# Substitutions in an antibody Fv against a DUF1987 protein

The starting design was an antibody Fv modelled against a DUF1987 domain-containing protein, with its six CDR loops resting on a largely helical surface. All structures here were computed, and the binding outcomes were judged from those predicted interfaces rather than measured.

Target: MHKGNTGRGDYRFCGEKFLSMYLEIPPSAMSPHVIFKDGVLVIEGKSIPQQSAPFFEPLLKALNDYSLFPNQETRIELRVEYLNSDSMRSLMNIMIIAEKIYLAGHKVQVDWYYQDENDIIYDAGTIFQSLVEVPIYLKKKE

Starting design: VH: EVQLVESGGGLVQPGGSLRLSCAASGFTDKFYYEHWVRQAPGKGLEWVAGIYPESGRTYYADSVKGRFTISADTSKNTAYLQMNSLRAEDTAVYYCAREVFSEDGLTDYWGQGTLVTVSS VL: DIQMTQSPSSLSASVGDRVTITCRASQDISYDLAWYQQKPGKAPKLLISWAFRESSGVPSRFSGSGSGTDFTLTISSLQPEDFATYYCQQSFYSPMTFGQGTKVEIK

In silico complex, binder last:
Amino acid sequence: MHKGNTGRGDYRFCGEKFLSMYLEIPPSAMSPHVIFKDGVLVIEGKSIPQQSAPFFEPLLKALNDYSLFPNQETRIELRVEYLNSDSMRSLMNIMIIAEKIYLAGHKVQVDWYYQDENDIIYDAGTIFQSLVEVPIYLKKKE
Amino acid sequence: EVQLVESGGGLVQPGGSLRLSCAASGFTDKFYYEHWVRQAPGKGLEWVAGIYPESGRTYYADSVKGRFTISADTSKNTAYLQMNSLRAEDTAVYYCAREVFSEDGLTDYWGQGTLVTVSS
Amino acid sequence: DIQMTQSPSSLSASVGDRVTITCRASQDISYDLAWYQQKPGKAPKLLISWAFRESSGVPSRFSGSGSGTDFTLTISSLQPEDFATYYCQQSFYSPMTFGQGTKVEIK
Repeated sequence: MHKGNTGRGDYRFCGEKFLSMYLEIPPSAMSPHVIFKDGVLVIEGKSIPQQSAPFFEPLLKALNDYSLFPNQETRIELRVEYLNSDSMRSLMNIMIIAEKIYLAGHKVQVDWYYQDENDIIYDAGTIFQSLVEVPIYLKKKE
Repeated sequence: EVQLVESGGGLVQPGGSLRLSCAASGFTDKFYYEHWVRQAPGKGLEWVAGIYPESGRTYYADSVKGRFTISADTSKNTAYLQMNSLRAEDTAVYYCAREVFSEDGLTDYWGQGTLVTVSS
Repeated sequence: DIQMTQSPSSLSASVGDRVTITCRASQDISYDLAWYQQKPGKAPKLLISWAFRESSGVPSRFSGSGSGTDFTLTISSLQPEDFATYYCQQSFYSPMTFGQGTKVEIK
């Protein structure tokens, strides 16, 4: 059993096949707020961490575990304000996992929020739309 | 058309220094990574150093850390590898490469390579 | 550092053979695995990124699979131009690291 940031450590989980995925990573000046709960992933803020892979590693592990027994509907909400190329690589891994869930027949919705069509965030969103089969909806912020 | 051109290789004595340059032309991509990969004669590929120019963040192989410095001048579309305290085992062809993340996925571009020979 | 171990180190094969090369990472690298082809005197050429995504212009006989720690490159029907050395590379953790290479020779 994977337990977001709890010390549940229970390998004796049997019977019911649901693994309840809960993970929260608090924001910092250079890294986003990440909340994954009950099939809903929200990433919000600046994504320019010192090292993208170590920052996103716990989320990727949680998402991989979740992908074995996903909810009927999964929602991913990306409200990234700043983005570096290193984070693009980690976000691509997230998109690949979401695509896996989608191609297995589950409903997946990815909402990508941007400020301006001339913004690098908008460009990143269109790149991901081109690369994966999971539906990604580009949504302009107010 | 896009192009990467390395320069600055040559013969140098142990303990010496060289500065390699990688001039990029024709690139318009916003998400990219510059790095150096070397190959000693008859040997495999060894990643040496990399930089994300937009943030300035750099990374090094343990074998060169403290001796080599990668940098980029985005106004000149040029990456540099400053190599100090050179050793015989640094003898290799040095390639610069750019990884571009775009609508076409991950695409790479490589220069022709420049030879660095470190010998007495 | 993440160690990448390729198997086999070399192989001999005939045109038309199915060739499989494996790459094992010392720890989980998600999908961040690339396959390169290199011919003598030439710079490496990217074949596969993200474990399974073919680079533009790469023949369909090349395919990749795997995630986590175990990855495979397959050439479904070996062609004369495929005699080369193949490298895997992880890019999930810094420093990026290459496997030691697999040399594919004609029998």

Heavy- and light-chain residues carry the prefixes H: and L:, while target residues have none. Numbering runs sequentially along each chain and follows no antibody scheme.

H:F31 and H:F101 lay against a nonpolar patch around M88 and I127, while L:Y31, L:W50 and L:F52 gathered around I96. H:E99 formed a salt bridge with R89, as did H:K30 with D123. CDR-H2 reached Q50 and N84 to D86, and CDR-L1 hydrogen-bonded to N93.

Each candidate was built on the best design so far, the incumbent, and compared with it. Substitutions were carried forward only when a candidate displaced the incumbent.

## Candidate 1

H:Y32L + L:Y93F left predicted binding about the same. H:32 bonded to S85 through its backbone, which leucine could do as well as tyrosine. Removing the L:Y93 hydroxyl cost the hydrogen bond to E57, and H:Y52 lost its bond to D86, suggesting that neither bond was essential.

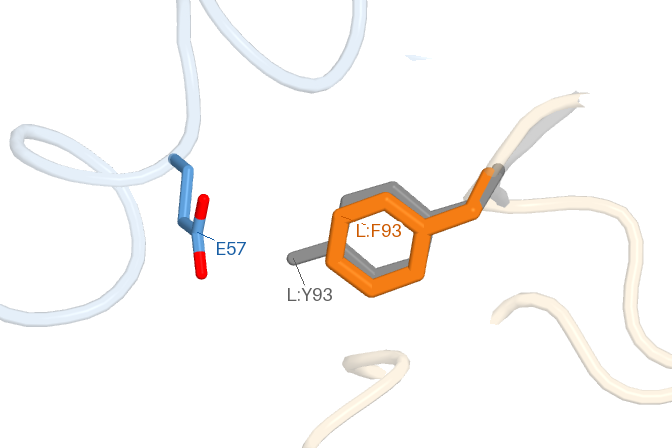
L:Y93F beside E57, with the old side chain gray, the new one orange and the target in blue. These views use one predicted model apiece and draw its polar contacts as dashes; the text follows the consensus of the predictions, so the two can differ.

## Candidate 2

H:F31N + H:Y32F brought a large predicted loss. The complex could not be modelled reliably, so the new contacts were unknown. H:F31 in CDR-H1 had nestled against M88, I120, A124 and I127, a surface probably ill suited to small, polar asparagine, although its effect was not separated from its neighbour's.

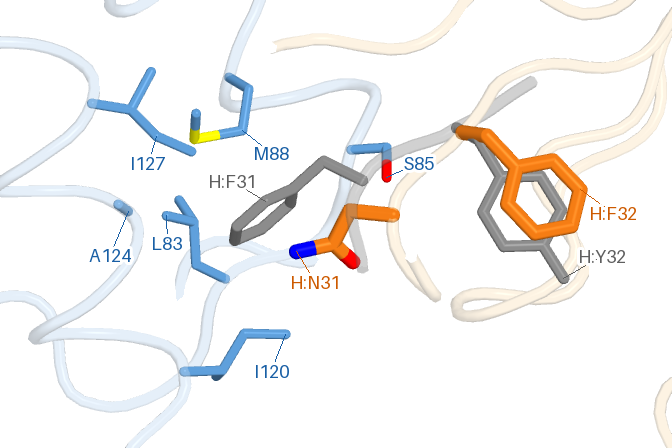
H:F31N + H:Y32F laid onto the incumbent's pose, near S85, M88, I120 and I127.

## Candidate 3

H:S102F + L:R53N was predicted to weaken binding sharply, and no dependable pose emerged. H:S102 in CDR-H3 had only grazed I127 and L131, where phenylalanine may have lacked room. In CDR-L2, asparagine may have been too short to reach M92 and the L131 backbone as arginine had.

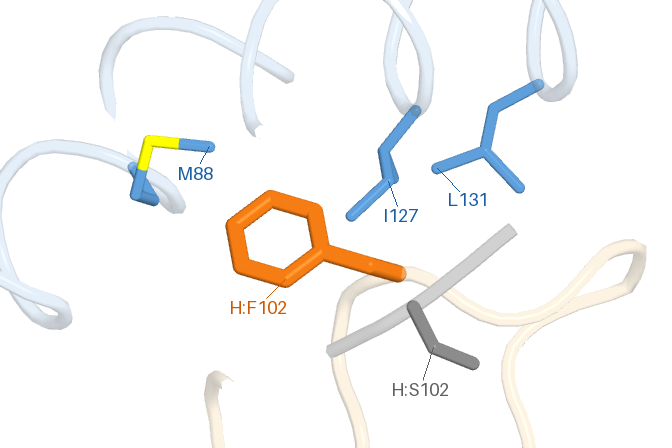
H:S102F with M88, I127 and L131.

## Candidate 4

With L:W50Y + L:Y93N came a predicted loss. The smaller ring at L:50 kept M92 and I96 but no longer covered R89. L:N93 rested against P54 instead of bonding to E57, and L:F92 shifted from L60 to E57. Reduced nonpolar coverage was a plausible cause, though either substitution could have been responsible.

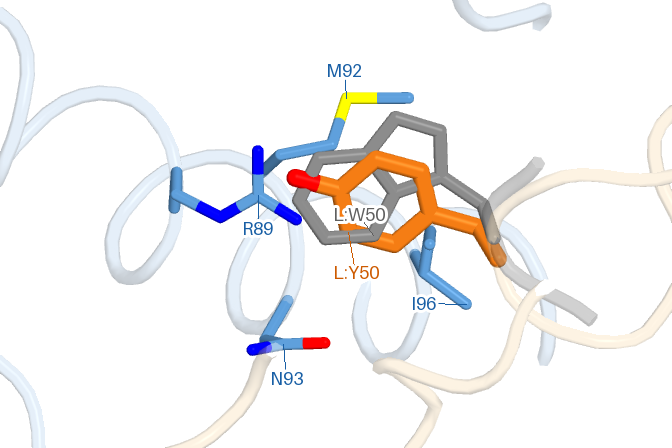
L:W50Y among R89, M92, N93 and I96.

## Candidate 5

H:Y52D + L:Y93L was predicted to strengthen binding and became the incumbent. In CDR-H2, aspartate exchanged tyrosine's contacts with S85 and D86 for a hydrogen bond to the S85 backbone, while H:E54 gained Y82 and H:R57 gained P49. In CDR-L3, leucine gave up E57 to lie against Q51 and P54.

A better fit of either loop may have outweighed the contacts lost elsewhere, including the bond from L:S91 to R89.

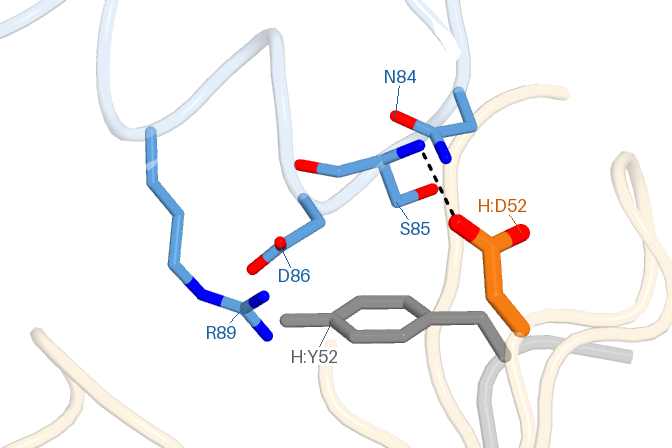
H:Y52D beside N84, S85, D86 and R89.

## Candidate 6

H:F31P + H:Y32H produced a large predicted loss. Histidine preserved the backbone bond to S85, but proline lost A124, and neighbouring H:K30 lost its salt bridge to D123. Proline offers less surface than phenylalanine and restricts the backbone, so it may have unsettled CDR-H1.

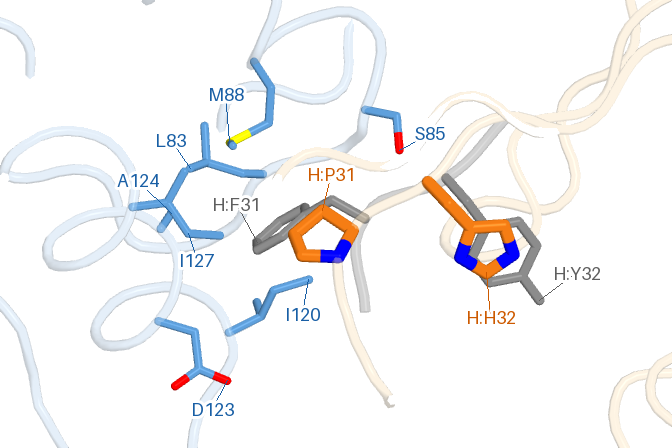
H:F31P + H:Y32H with S85, M88, D123, A124 and I127.

## Candidate 7

L:F92S + L:S94A made no clear difference to predicted binding. Serine only brushed A53, where the ring had rested, and alanine retained the backbone bond to Q51. Neither original CDR-L3 side chain appeared indispensable, and candidate 5 remained the incumbent.

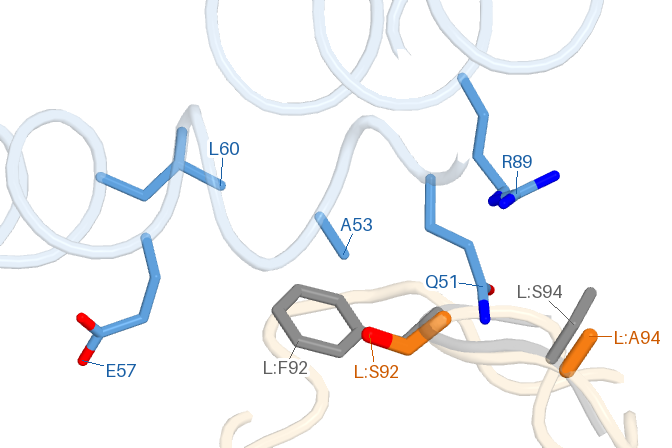
L:F92S + L:S94A near Q51, A53, E57 and L60.

## Candidate 8

H:Y59R + H:E103A was predicted to weaken binding. Arginine kept the bond to the Q50 backbone and paired with D86, but gave up tyrosine's packing against Q50 and Q51. Nearby H:R57 lost contacts too, and alanine in CDR-H3 scarcely reached I127 and S130. The new salt bridge apparently could not repay these losses.

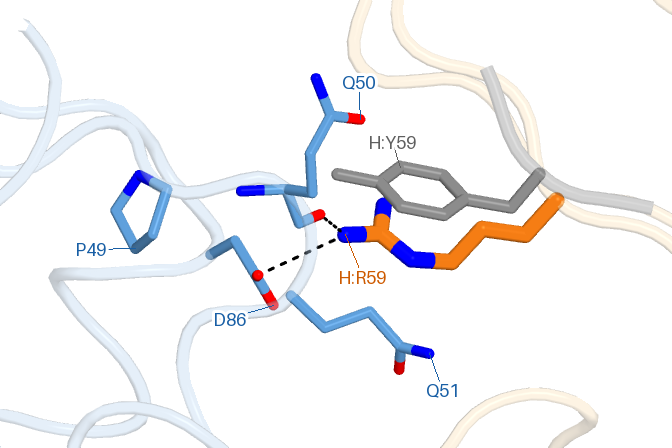
H:Y59R with P49, Q50, Q51 and D86.

## Candidate 9

For L:Y31D + L:D32G, the predicted loss was large. L:D31 paired with K100 but abandoned I96 and the backbone bond to N93, while glycine made no lasting contact. L:S30 also let go of N93, and L:F52 of I96. Removing a ring and adding a flexible glycine probably loosened CDR-L1 from this helix.

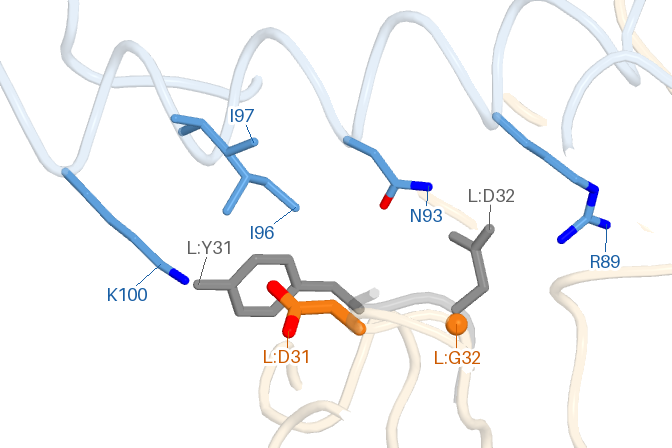
L:Y31D + L:D32G facing N93, I96 and K100.

## Candidate 10

H:F101W + L:S91G gave a predicted gain and became the incumbent. Tryptophan in CDR-H3 kept M88, M92, I127 and L131, and traded F128 for R89. L:91 still only skimmed R89, but L:D32 switched from N93 to a salt bridge with that arginine, and L:F92 regained L60.

The broader ring may have covered the nonpolar stem of R89 while glycine allowed nearby residues to adjust. Neither substitution was tested alone.

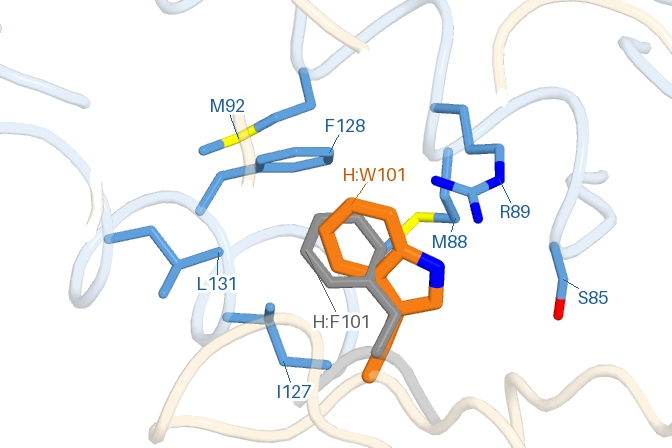
H:F101W among M88, R89, M92, I127 and L131.

## Candidate 11

H:W101Y + L:F92W led to a predicted loss. Tyrosine touched M88 and hydrogen-bonded to R89, but lost M92, I127 and L131. Although the larger L:W92 added E57, the result suggested that this patch favoured a broad nonpolar ring over one tipped with a hydroxyl.

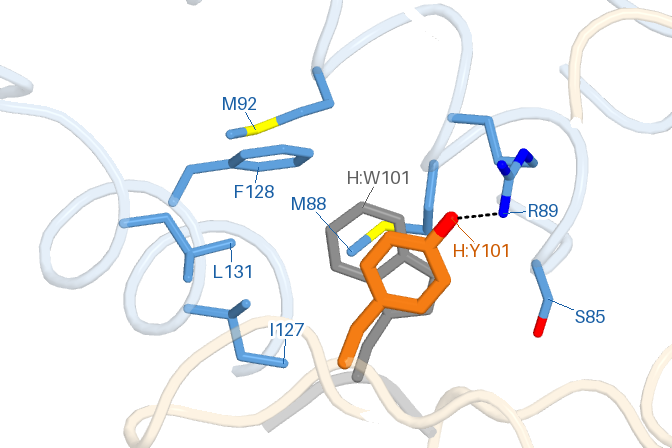
H:W101Y with M88, R89, M92, I127 and L131.

## Candidate 12

After H:R57L + L:L93K, predicted binding was essentially unchanged. Leucine stayed against Q50 but lost arginine's hydrogen bonds to the I48 to Q50 loop. Lysine lay along A53 and P54 and formed a salt bridge with E57. The effects may have cancelled, or both may have been small.

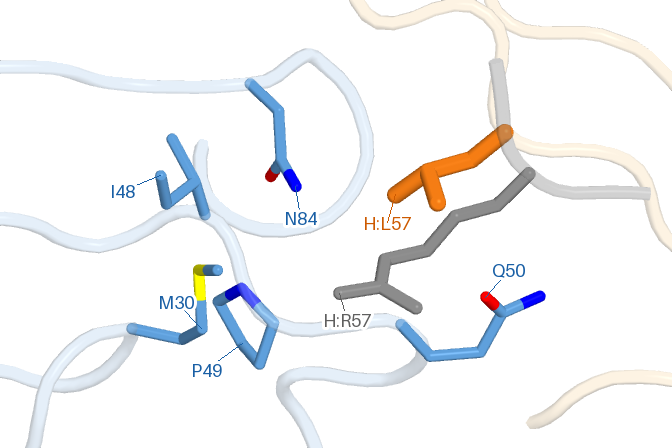
H:R57L beside I48, P49 and Q50.

## Candidate 13

H:Y32F + L:Y31H was predicted to weaken binding greatly. No trustworthy pose was available to explain why. Histidine may have been a poor replacement for the tyrosine lying against I96 and K100, but H:Y32F had also appeared in candidate 2 and could not be cleared.

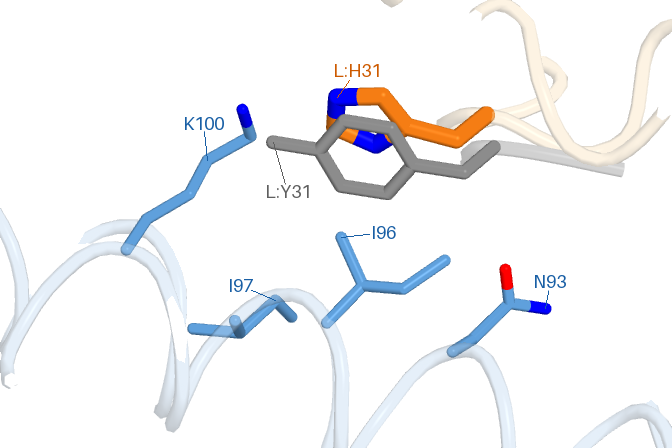
L:Y31H superimposed on the incumbent's pose, near N93, I96 and K100.

## Candidate 14

H:R57T + L:G91A was predicted to be roughly neutral. Threonine retained only the packing against Q50, while L:A91 made a backbone hydrogen bond to R89 and L:Y31 bonded to K100. Once again, the hydrogen bonds of H:R57 seemed replaceable.

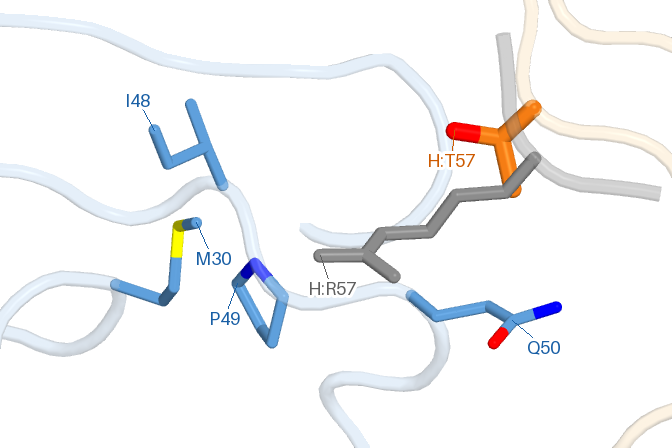
H:R57T with M30, I48, P49 and Q50.

## Candidate 15

H:Y32M + H:S102G brought neither a predicted gain nor a loss. Methionine maintained the backbone bond to S85, and glycine, like serine, hardly met I127 or L131. Neither replaced side chain had offered the target much directly, which probably explained the tolerance.

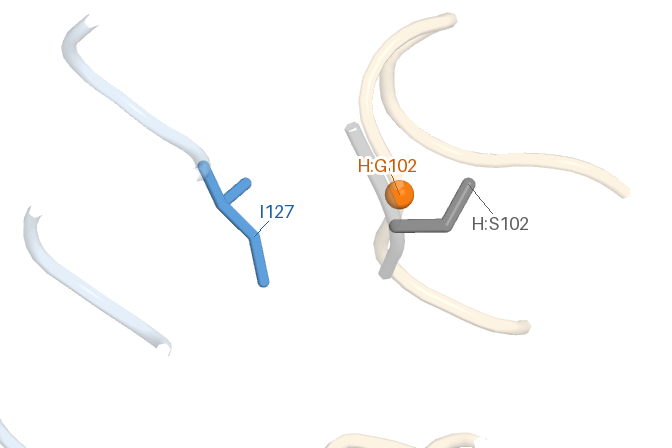
H:S102G next to I127.

## Candidate 16

With H:K30R + H:R57S, predicted binding held about level. H:R30 conserved the salt bridge to D123 and added packing there and against I120, whereas H:S57 nearly lost touch with Q50. Together with the leucine and threonine variants, this implied that H:R57 mattered less than its contacts suggested.

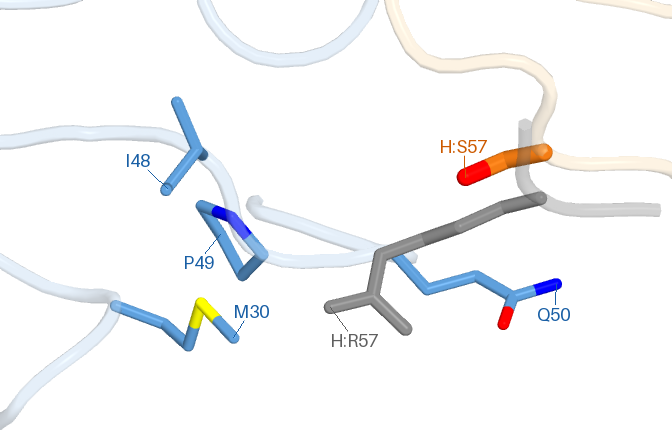
H:R57S near I48, P49 and Q50.

## Candidate 17

H:E99R + L:Y31D resulted in a large predicted loss, and the Fv could not be placed with confidence. H:E99 in CDR-H3 had paired with R89, so arginine there probably set like charges together. Aspartate at L:31 also removed the ring from I96 and K100, and either change might have sufficed.

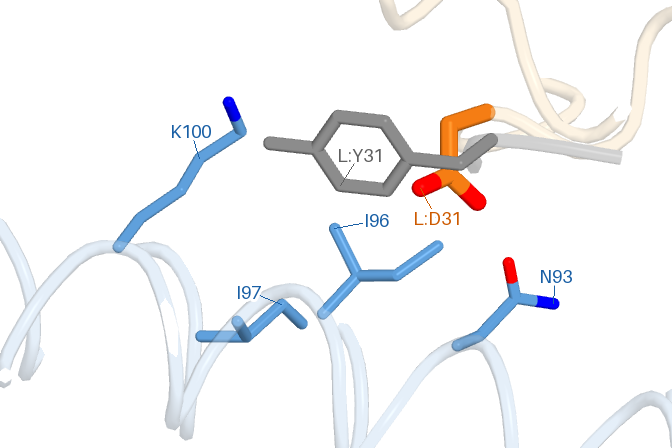
L:Y31D overlaid on the incumbent's pose, with N93, I96 and K100.

## The final design

Candidate 10 was the best overall. It carried H:Y52D + H:F101W + L:S91G + L:Y93L and was predicted to bind more strongly than the starting design, with a confidently modelled interface.

Final design: VH: EVQLVESGGGLVQPGGSLRLSCAASGFTDKFYYEHWVRQAPGKGLEWVAGIDPESGRTYYADSVKGRFTISADTSKNTAYLQMNSLRAEDTAVYYCAREVWSEDGLTDYWGQGTLVTVSS VL: DIQMTQSPSSLSASVGDRVTITCRASQDISYDLAWYQQKPGKAPKLLISWAFRESSGVPSRFSGSGSGTDFTLTISSLQPEDFATYYCQQGFLSPMTFGQGTKVEIK

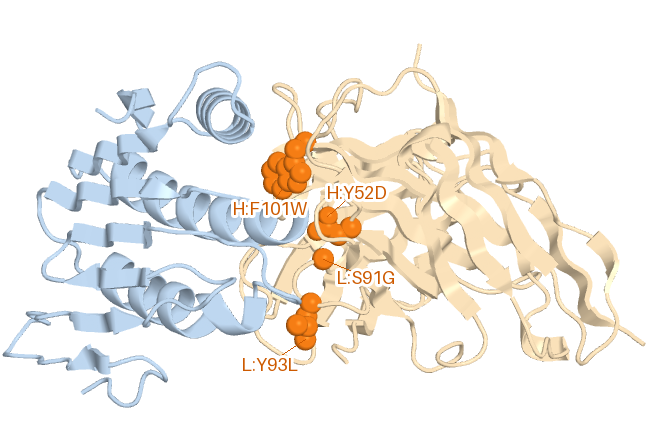
The final complex, with the target pale blue, the binder pale orange and side chains that differ from the start as orange spheres.

## What this target wants from a binder

The predictions favoured aromatic cover for the target's nonpolar helical surface: phenylalanine at H:31 against M88, I120, A124 and I127, tryptophan at H:101 across M88, M92, I127 and L131, and L:W50 and L:Y31 around I96. The favoured design also met R89 with acidic residues at H:99 and L:32, and D123 with a basic residue at H:30.

Toward the edge, the models preferred tyrosine at H:59 along Q50 and Q51. Aspartate at H:52 helped in combination with leucine at L:93, as did glycine at L:91 with H:W101. Because substitutions always came in pairs, each single-position preference remained an inference. H:57 and L:92 looked more permissive, and H:32 accepted leucine or methionine.

The predictions argued against polar or proline replacements for the rings at H:31 and L:31 where these were tried, tyrosine at H:101 or L:50, a positive charge at H:99, and bulk at H:102 combined with a shorter L:53. New salt bridges did not rescue candidates that gave up aromatic packing, so the modelled priority was to preserve that packing and match charges around it.